User: How does a small protein grip a site that combines exposed strand backbone, greasy side chains and scattered charges? The target is a DUF370 domain-containing protein from Syntrophomonadaceae.

Target sequence: MYMHLGDDYTVFLNEVIAIVNIDGLIDRSVKDIIDLAQAEKKLCRIGEKGKEKSLIITEQYVYLSPISSLTLFKRGHSFLGGGLLV

Starting minibinder: NKKAALKFAFILFLLFLKILANGDEEEEEEEEEEEEEAEKFLNKIGQIRINPKKFAKYIEKIIEKYKNEESFKSKKGQKLIKRLEEALKELQ

Modelled complex:
């Protein structure tokens, strides 16, 4: 089962670890997550810089997506049933 | 409760990442203030979807990779690693 993250990027739903809302948020904690992923060559920016709405942590990569976390959650709701909303 | 445990683990993970990114600076007020800042961030971003068991394994891999870095040899760094490892046990 796949979830589209924008452009030509898709991920297996069972690889998704976390979906984080970052719409309008440029914070130190987001920067630290992004910087680690980039240093490990695991960061995938999707779409235009500055228009990211969600951060998706998977087993292989961390994605920055222009698709909102709410939209991604709705797409994978039945397959992400083990997740916790914080 | 699993939700509170997950939030606490994420807060500690963010503090771990801060040390990894900036090194370990010993300032008197920073530990408590850093936890409060991380908590405010999590409350501000609203909805987070996290698989607890996969999240714990993801963080364990990162700890194992970086725990021997010079930044984590201080008492602050060692205390944080211990707290984080304990919090992850609650998720598994």
């Amino acid at each position: 089962m796949y979830m589209h993250l924008g452009d030509d990027y898709t991920v297996f739903l069972n690889e998704v670890i976390a979906i984080v809302n970052i719409d309008g948020l440029i914070d130190r904690s987001v920067k630290d997550i992004i910087d680690l992923a980039q240093a490990e060559k695991k960061l995938c920016r999707i779409g235009e810089k500055g228009k990211e709405k969600s951060l998706i942590i998977t087993e292989q990569y961390v994605y920055l997506s222009p698709i909102s976390s709410l939209t991604l959650f709705k797409r994978g709701h039945s397959f992400l049933g083990g997740g916790l909303l914080v | 409760n699993k939700k509170a445990a997950l939030k606490f683990a994420f807060i500690l993970f963010l503090l771990f990442l801060k040390i990894l990114a900036n090194g370990d600076e010993e300032e008197e007020e920073e530990e408590e203030e850093e936890e409060e800042e991380a908590e405010k961030f999590l409350n501000k971003i609203g909805q987070i979807r996290i698989n607890p068991k996969k999240f714990a394994k993801y963080i364990e891999k990162i700890i194992e990779k970086y725990k021997n870095e010079e930044s984590f040899k201080s008492k602050k760094g060692q205390k944080l690693i211990k707290r984080l490892e304990e919090a992850l046990k609650e998720l598994q």

Model: It has to replace the backbone's hydrogen bonds to water and cover the hydrophobic surface without stranding a charge. Here the binder's short strand, Ile48 to Ile50, pairs with target Ile19 on one side and Leu84 and Val86 on the other, while its helices cover target Ile17, Ile33 and Leu36. All structures and binding effects here are model predictions, not experimental findings.

User: With histidine in place of the binder's Gln47 and glutamine in place of Ile50, does binding go down?

Model: Yes, it is predicted to go down. His47 gains a backbone hydrogen bond to target Ile19, but binder Arg49 loses its own. Gln50 gives up the bond to target Leu84, and binder Asn51 the one to Ile17. Disturbed strand pairing is the likely cost, and the starting design remains the current lead.

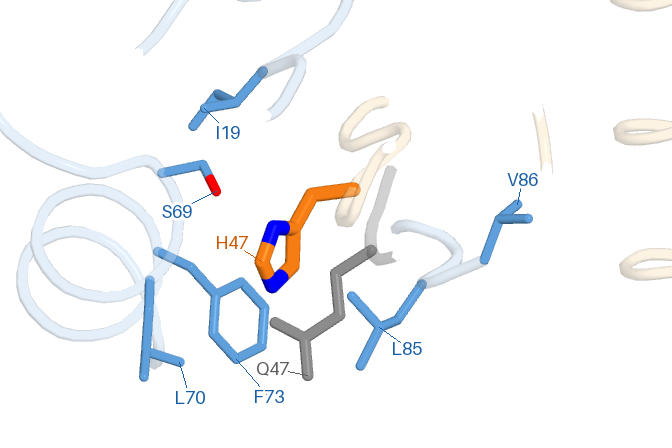
Histidine (orange) in place of Gln47 (gray), with target residues including Ile19, Phe73 and Leu85 in blue. In every panel, a dashed line is a polar contact in that particular model; the text follows the consensus of the predictions, so the two can differ.

User: Is binding worse or better with phenylalanine in place of Lys2 and tryptophan in place of Phe41?

Model: Neither; it is predicted to be about the same. Phe2 rests on target Leu84, which lysine only grazes. Trp41, in the second helix, adds target Val20 to its contacts with Asp27, Ser29 and Val30. The extra coverage brings no evident gain, and neither mutation is kept.

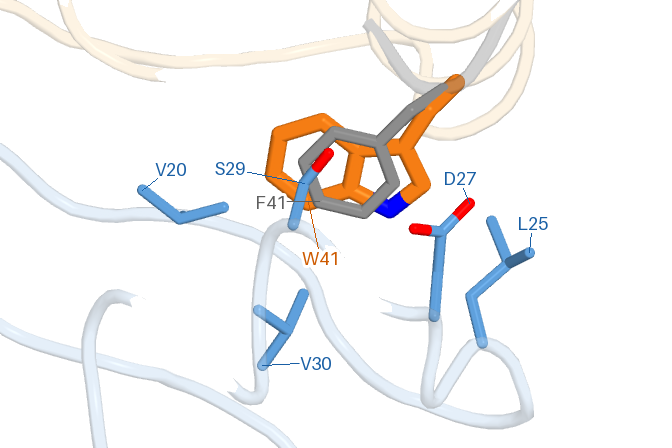
Tryptophan in place of Phe41, near target Val20, Asp27, Ser29 and Val30.

User: True or false: methionine in place of Leu6, with valine in place of Arg49, strengthens binding.

Model: False; predicted binding is essentially unchanged, so the current lead stays. Met6 touches target Leu84 as leucine does. Val49 keeps the backbone bond to target Ile19 and the contact with Phe73, but loses Leu85 and a hydrogen bond to Gly83. Those arginine contacts appear dispensable.

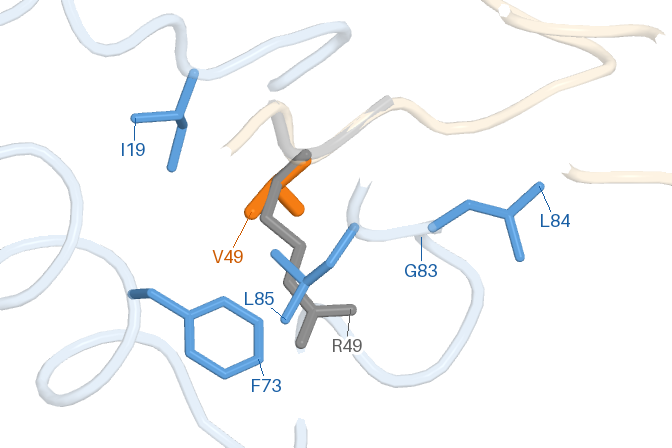
Valine in place of Arg49, near target Ile19, Phe73 and Leu85.

User: How would you describe the impact of histidine in place of Asn22 and tyrosine in place of Arg49?

Model: Positive, the predictions say, and this becomes the current lead. His22 hydrogen-bonds to target Asp32, where asparagine has no steady partner. Tyr49 preserves the strand pairing, lies against target Val16, Ile19, Phe73, Leu80 and Gly83, and hydrogen-bonds to Leu80's backbone. A ring with a polar tip plausibly suits this hydrophobic pocket, though either mutation could supply the gain.

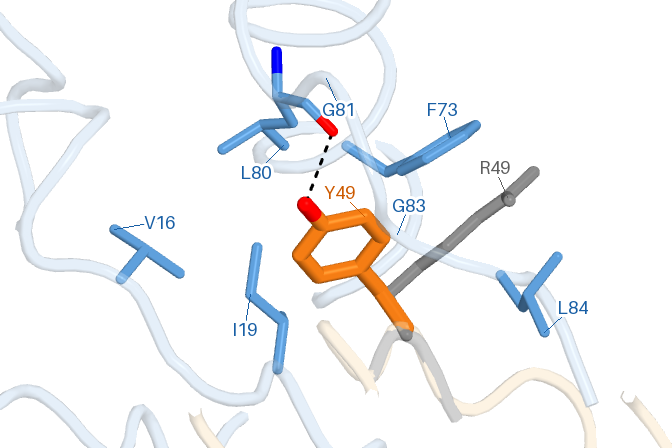
Tyrosine in place of Arg49, among target Val16, Ile19, Phe73 and Leu80.

User: Is binding diminished with aspartate in place of Tyr49, valine in place of Tyr58 and arginine in place of Lys65?

Model: Yes, predicted binding is greatly diminished, and the design is dropped. No reliable bound structure emerges. In the current lead, Tyr49 fills the pocket, Tyr58 covers target Ile17 and Ile57, and Lys65 pairs with target Glu40. Burying a charge while removing two rings is a plausible cause.

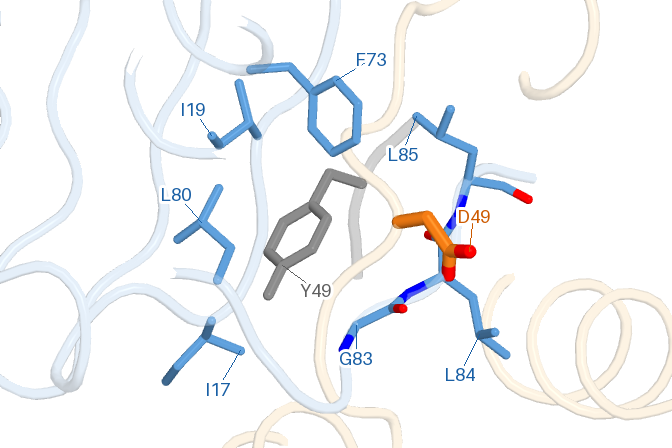
Aspartate in place of Tyr49, laid onto the earlier design's pose near target Ile19, Phe73 and Leu80.

User: Does binding fall with proline in place of Leu14, aspartate in place of Ala21 and glutamate in place of Lys54?

Model: Yes, sharply in the predictions, so none is kept. The bound arrangement is uncertain, which limits any explanation. Proline could break the first helix where Leu14 meets target Ser29 and Ile33. Asp21 would put a negative charge near target Asp32, and Glu54 reverses the charge of a residue that contacts target Asn14 and Ile17.

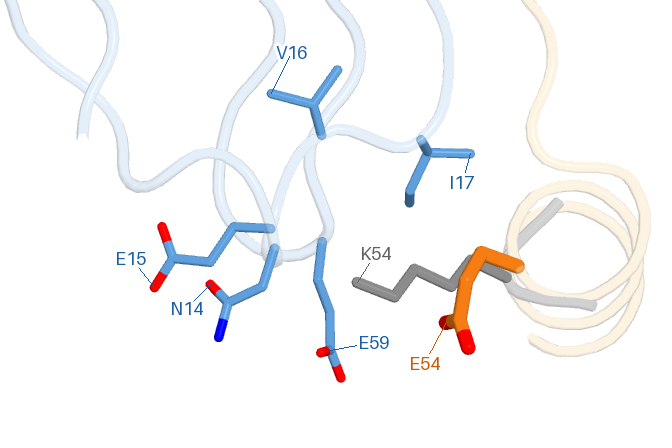
Glutamate in place of Lys54, near target Asn14, Ile17 and Glu59.

User: Is binding worse or better with leucine in place of Lys18 and valine in place of Ile50?

Model: Much worse, as modelled, and the current lead stands. Leu18 removes a like-charge encounter with target Arg28 but finds no steady contact. Val50 retains the backbone bond to target Leu84. The first helix shifts its contacts, with binder Leu6 leaving target Leu84 and Val86, but these changes do not clearly explain so large a loss.

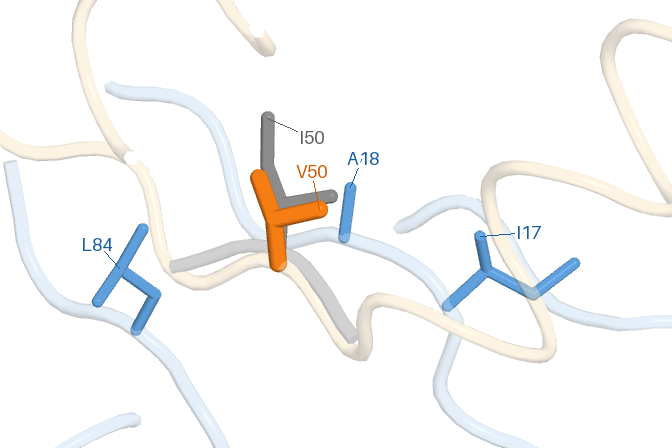
Valine in place of Ile50, near target Ile17, Ala18 and Leu84.

User: True or false: arginine in place of Lys44, with valine in place of Ile48, strengthens binding.

Model: False; computed binding hardly moves, and neither is kept. Position 44 exchanges contact with target Leu25 for a salt bridge to Asp27. Val48, branched and strand-friendly like isoleucine, preserves both the contact with target Val20 and the backbone bond to Val86.

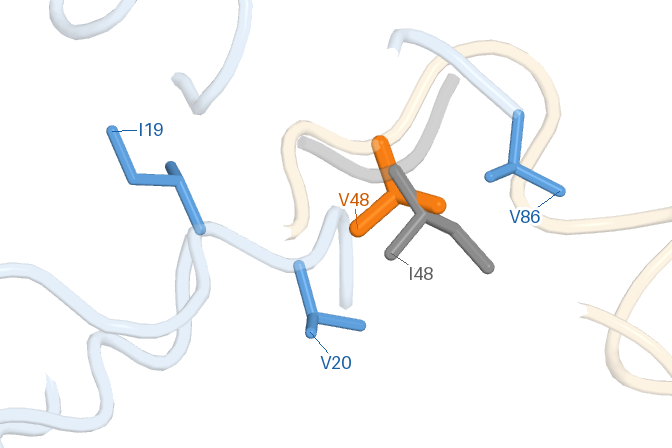
Valine in place of Ile48, near target Val20 and Val86.

User: What is the impact of leucine in place of both Glu37 and Phe41, with threonine in place of Ile50?

Model: Negative, according to the predictions, so the current lead holds. Position 37 has no steady target contact either way. Leu41 only brushes target Asp27 and Ser29, and binder Ile45 loses its hold on target Asn21 and Leu25. Thr50 adds a hydrogen bond to target Ile17, which may not repay a looser second helix or greater polarity in the strand.

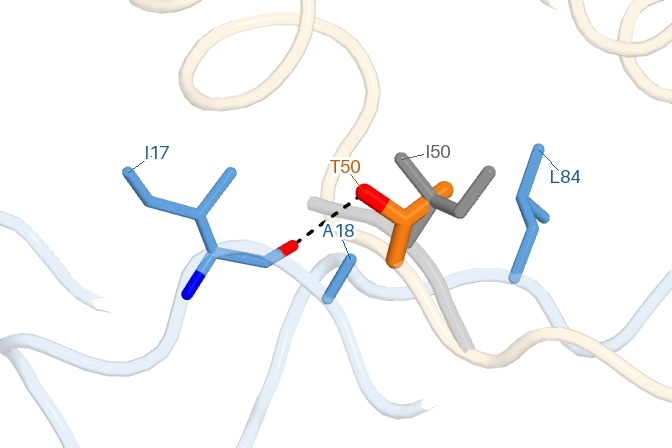
Threonine in place of Ile50, near target Ile17, Ala18 and Leu84.

User: Is binding diminished with alanine in place of Leu6, threonine in place of Phe41 and leucine in place of Ile62?

Model: No; it is predicted to be enhanced, making this the current lead. Thr41 trades the ring's broader coverage for a hydrogen bond to target Asp27, a natural partner for a hydroxyl. Ala6 largely withdraws from target Leu84 and Val86, while binder Lys3, Phe10 and Phe13 gain target Val86, Val20 and Ile33, respectively. Leu62 still meets target Leu36. The first helix may settle better, but no single mutation can be credited.

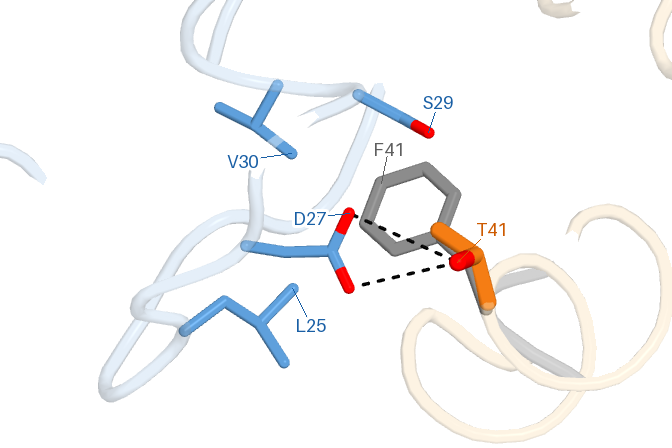
Threonine in place of Phe41, near target Asp27, Ser29 and Val30.

User: Does binding go down with arginine in place of Lys44 and serine in place of Asn51?

Model: No, it is predicted to stay level, and the current lead stays too. Arg44 bridges to target Asp27, which lysine scarcely reaches, while binder Lys54 loses its salt bridge to target Glu59. Ser51 keeps the backbone bond to target Ile17, so that bond does not seem to need asparagine.

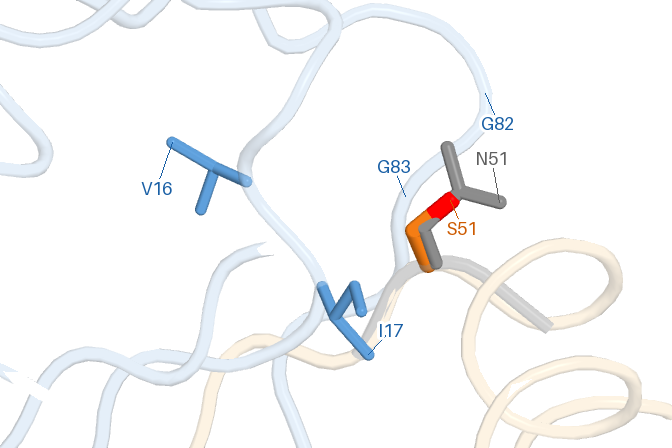
Serine in place of Asn51, near target Val16 and Ile17.

User: Is binding worse or better with glutamine in place of Phe8, arginine in place of Lys44 and alanine in place of Glu90?

Model: Neither, by prediction, so none is carried forward. Positions 8 and 90 have no steady target contact before or after. Arg44 again pairs with target Asp27, perhaps gaining little because both charges must shed water to meet.

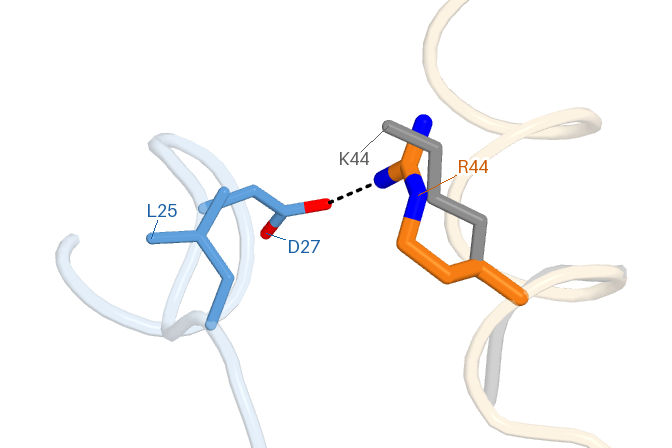
Arginine in place of Lys44, near target Leu25 and Asp27.

User: True or false: proline in place of Phe13, isoleucine in place of Leu17 and valine in place of Ile50 strengthen binding.

Model: False; predicted binding gets far weaker, and the design is set aside. Pro13 loses target Ile33 and may distort the first helix. Binder Ile17 meets target Leu36 instead of Asp32 and Ile33. Val50 keeps its backbone bond but no longer reaches target Val86. Losing cover over Ile33 probably contributes.

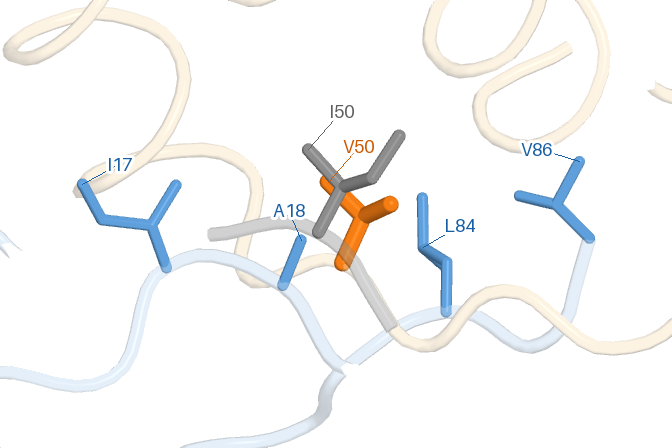
Valine in place of Ile50, near target Leu84 and Val86.

User: How would you describe the impact of tyrosine in place of Phe13 and arginine in place of Lys44?

Model: Negligible in the model, leaving the current lead in place. Tyr13 covers target Ile33 as phenylalanine does, so the added hydroxyl seems tolerated. Arg44 forms its salt bridge with target Asp27, while binder Leu62 slips off target Leu36.

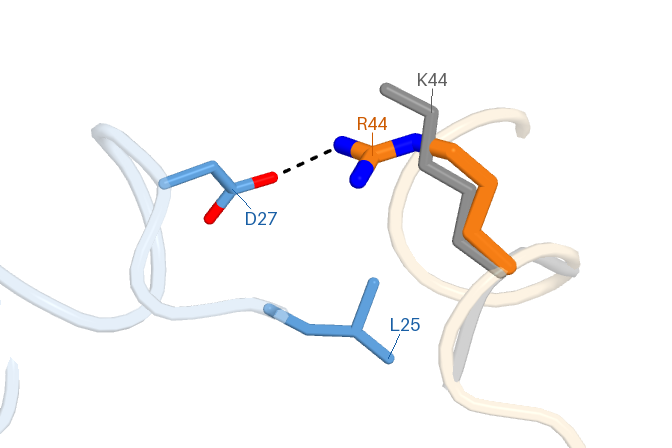
Arginine in place of Lys44, beside target Leu25 and Asp27.

User: Is binding diminished with tyrosine in place of Leu20 and phenylalanine in place of Ile48?

Model: No, predicted binding is undiminished, though no better, and neither is kept. Tyr20 takes over leucine's contact with target Leu36. Phe48 keeps the backbone bond and adds side-chain contact with target Val20 and Val86, while binder Phe10 loses Val20. The ring may simply replace coverage that already exists.

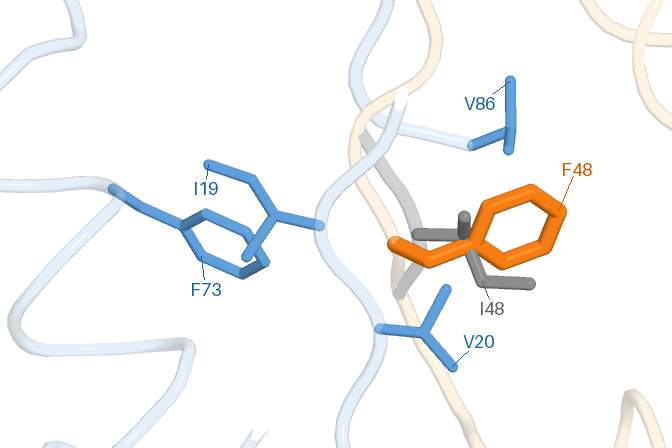
Phenylalanine in place of Ile48, near target Val20 and Val86.

User: Does binding drop with isoleucine in place of Tyr49, leucine in place of Asn51 and tyrosine in place of Lys54?

Model: Yes, a steep drop is predicted, and the current lead stands. Ile49 keeps target Ile19 and Phe73 but loses Val16, Ala18 and Leu80, although Leu51 picks up Val16 and Leu80. Tyr54 forfeits lysine's hydrogen bond to target Asn14 and salt bridge to Glu59. The first helix also loses contacts, so the damage may be spread out.

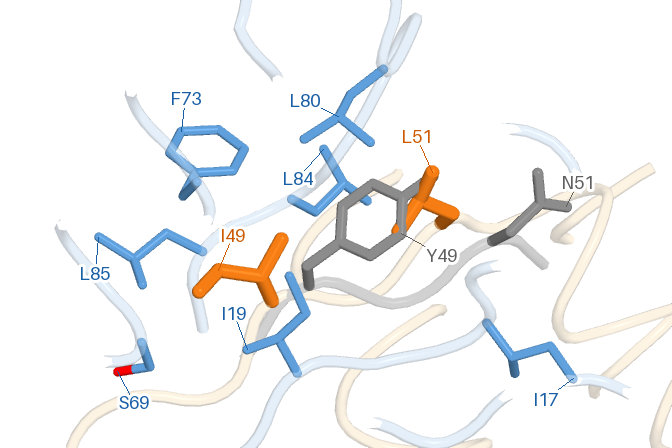
Isoleucine in place of Tyr49 and leucine in place of Asn51, near target Ile17, Ile19, Phe73 and Leu80.

User: Is binding worse or better with methionine in place of Leu14, threonine in place of Ile48 and isoleucine in place of Pro52?

Model: Far worse, in the predictions, so none is kept. Met14 only skims target Ser29, where leucine sits firmly. Thr48 keeps its backbone bond, and Ile52 adds one to target Gly82. However, binder Phe10, Phe13 and Leu17 lose target Val20, Ile33 and Asp32, respectively, suggesting a displaced first helix.

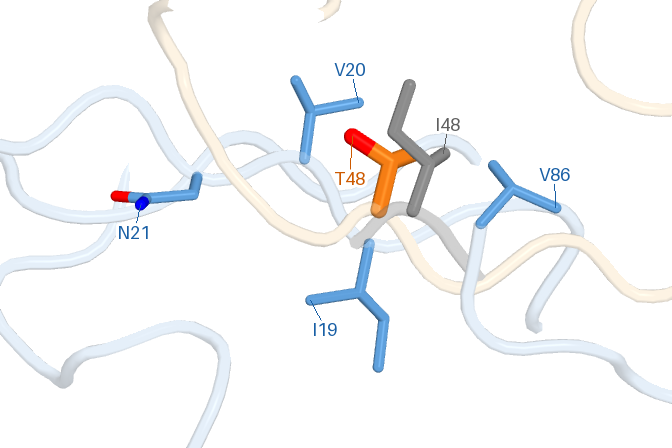
Threonine in place of Ile48, near target Val20 and Val86.

User: Which design is best overall?

Model: The one carrying Ala6, His22, Thr41, Tyr49 and Leu62. It is predicted to bind far better than the starting design, with a confidently modelled interface.

Its sequence: NKKAAAKFAFILFLLFLKILAHGDEEEEEEEEEEEEEAEKTLNKIGQIYINPKKFAKYIEKLIEKYKNEESFKSKKGQKLIKRLEEALKELQ

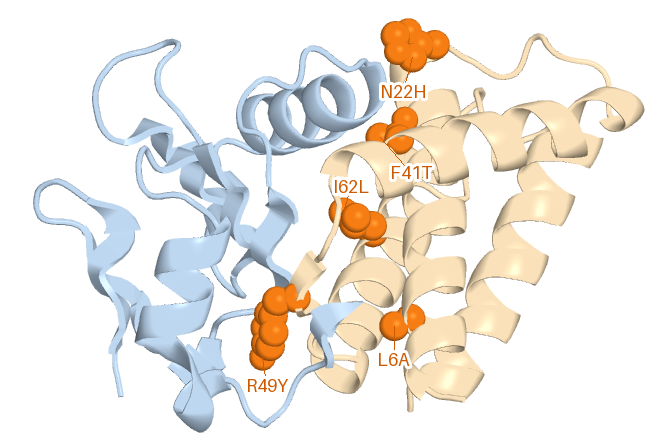
The whole final complex, with the target pale blue, the binder pale orange and the side chains that differ from the start as orange spheres.

User: What does this target want from a binder?

Model: The predictions favor intact backbone pairing from binder positions 48 to 51 with target Ile17, Ile19, Leu84 and Val86. They favor a hydrophobic side chain at 48, tyrosine at 49 for the pocket around target Phe73 and Leu80, and isoleucine at 50. Every design replacing Ile50 fares worse, though always alongside other mutations.

Around that strand, they favor binder Phe10 on target Val20, an aromatic ring at 13 and leucine at 17 over target Ile33, Tyr58 on target Ile17, and hydrophobic residues at 20 and 62 on target Leu36. A small residue at 6 is compatible with this packing. At the edges, binder His22, Thr41, Lys54 and Lys65 meet the target's acidic Asp32, Asp27, Glu59 and Glu40, respectively.

Extra bulk or a salt bridge from position 44 brings no evident predicted benefit. With the caution that mutations come in groups, the predictions argue against prolines in the first helix, aspartate in the pocket, and negative charges facing the target's acidic residues.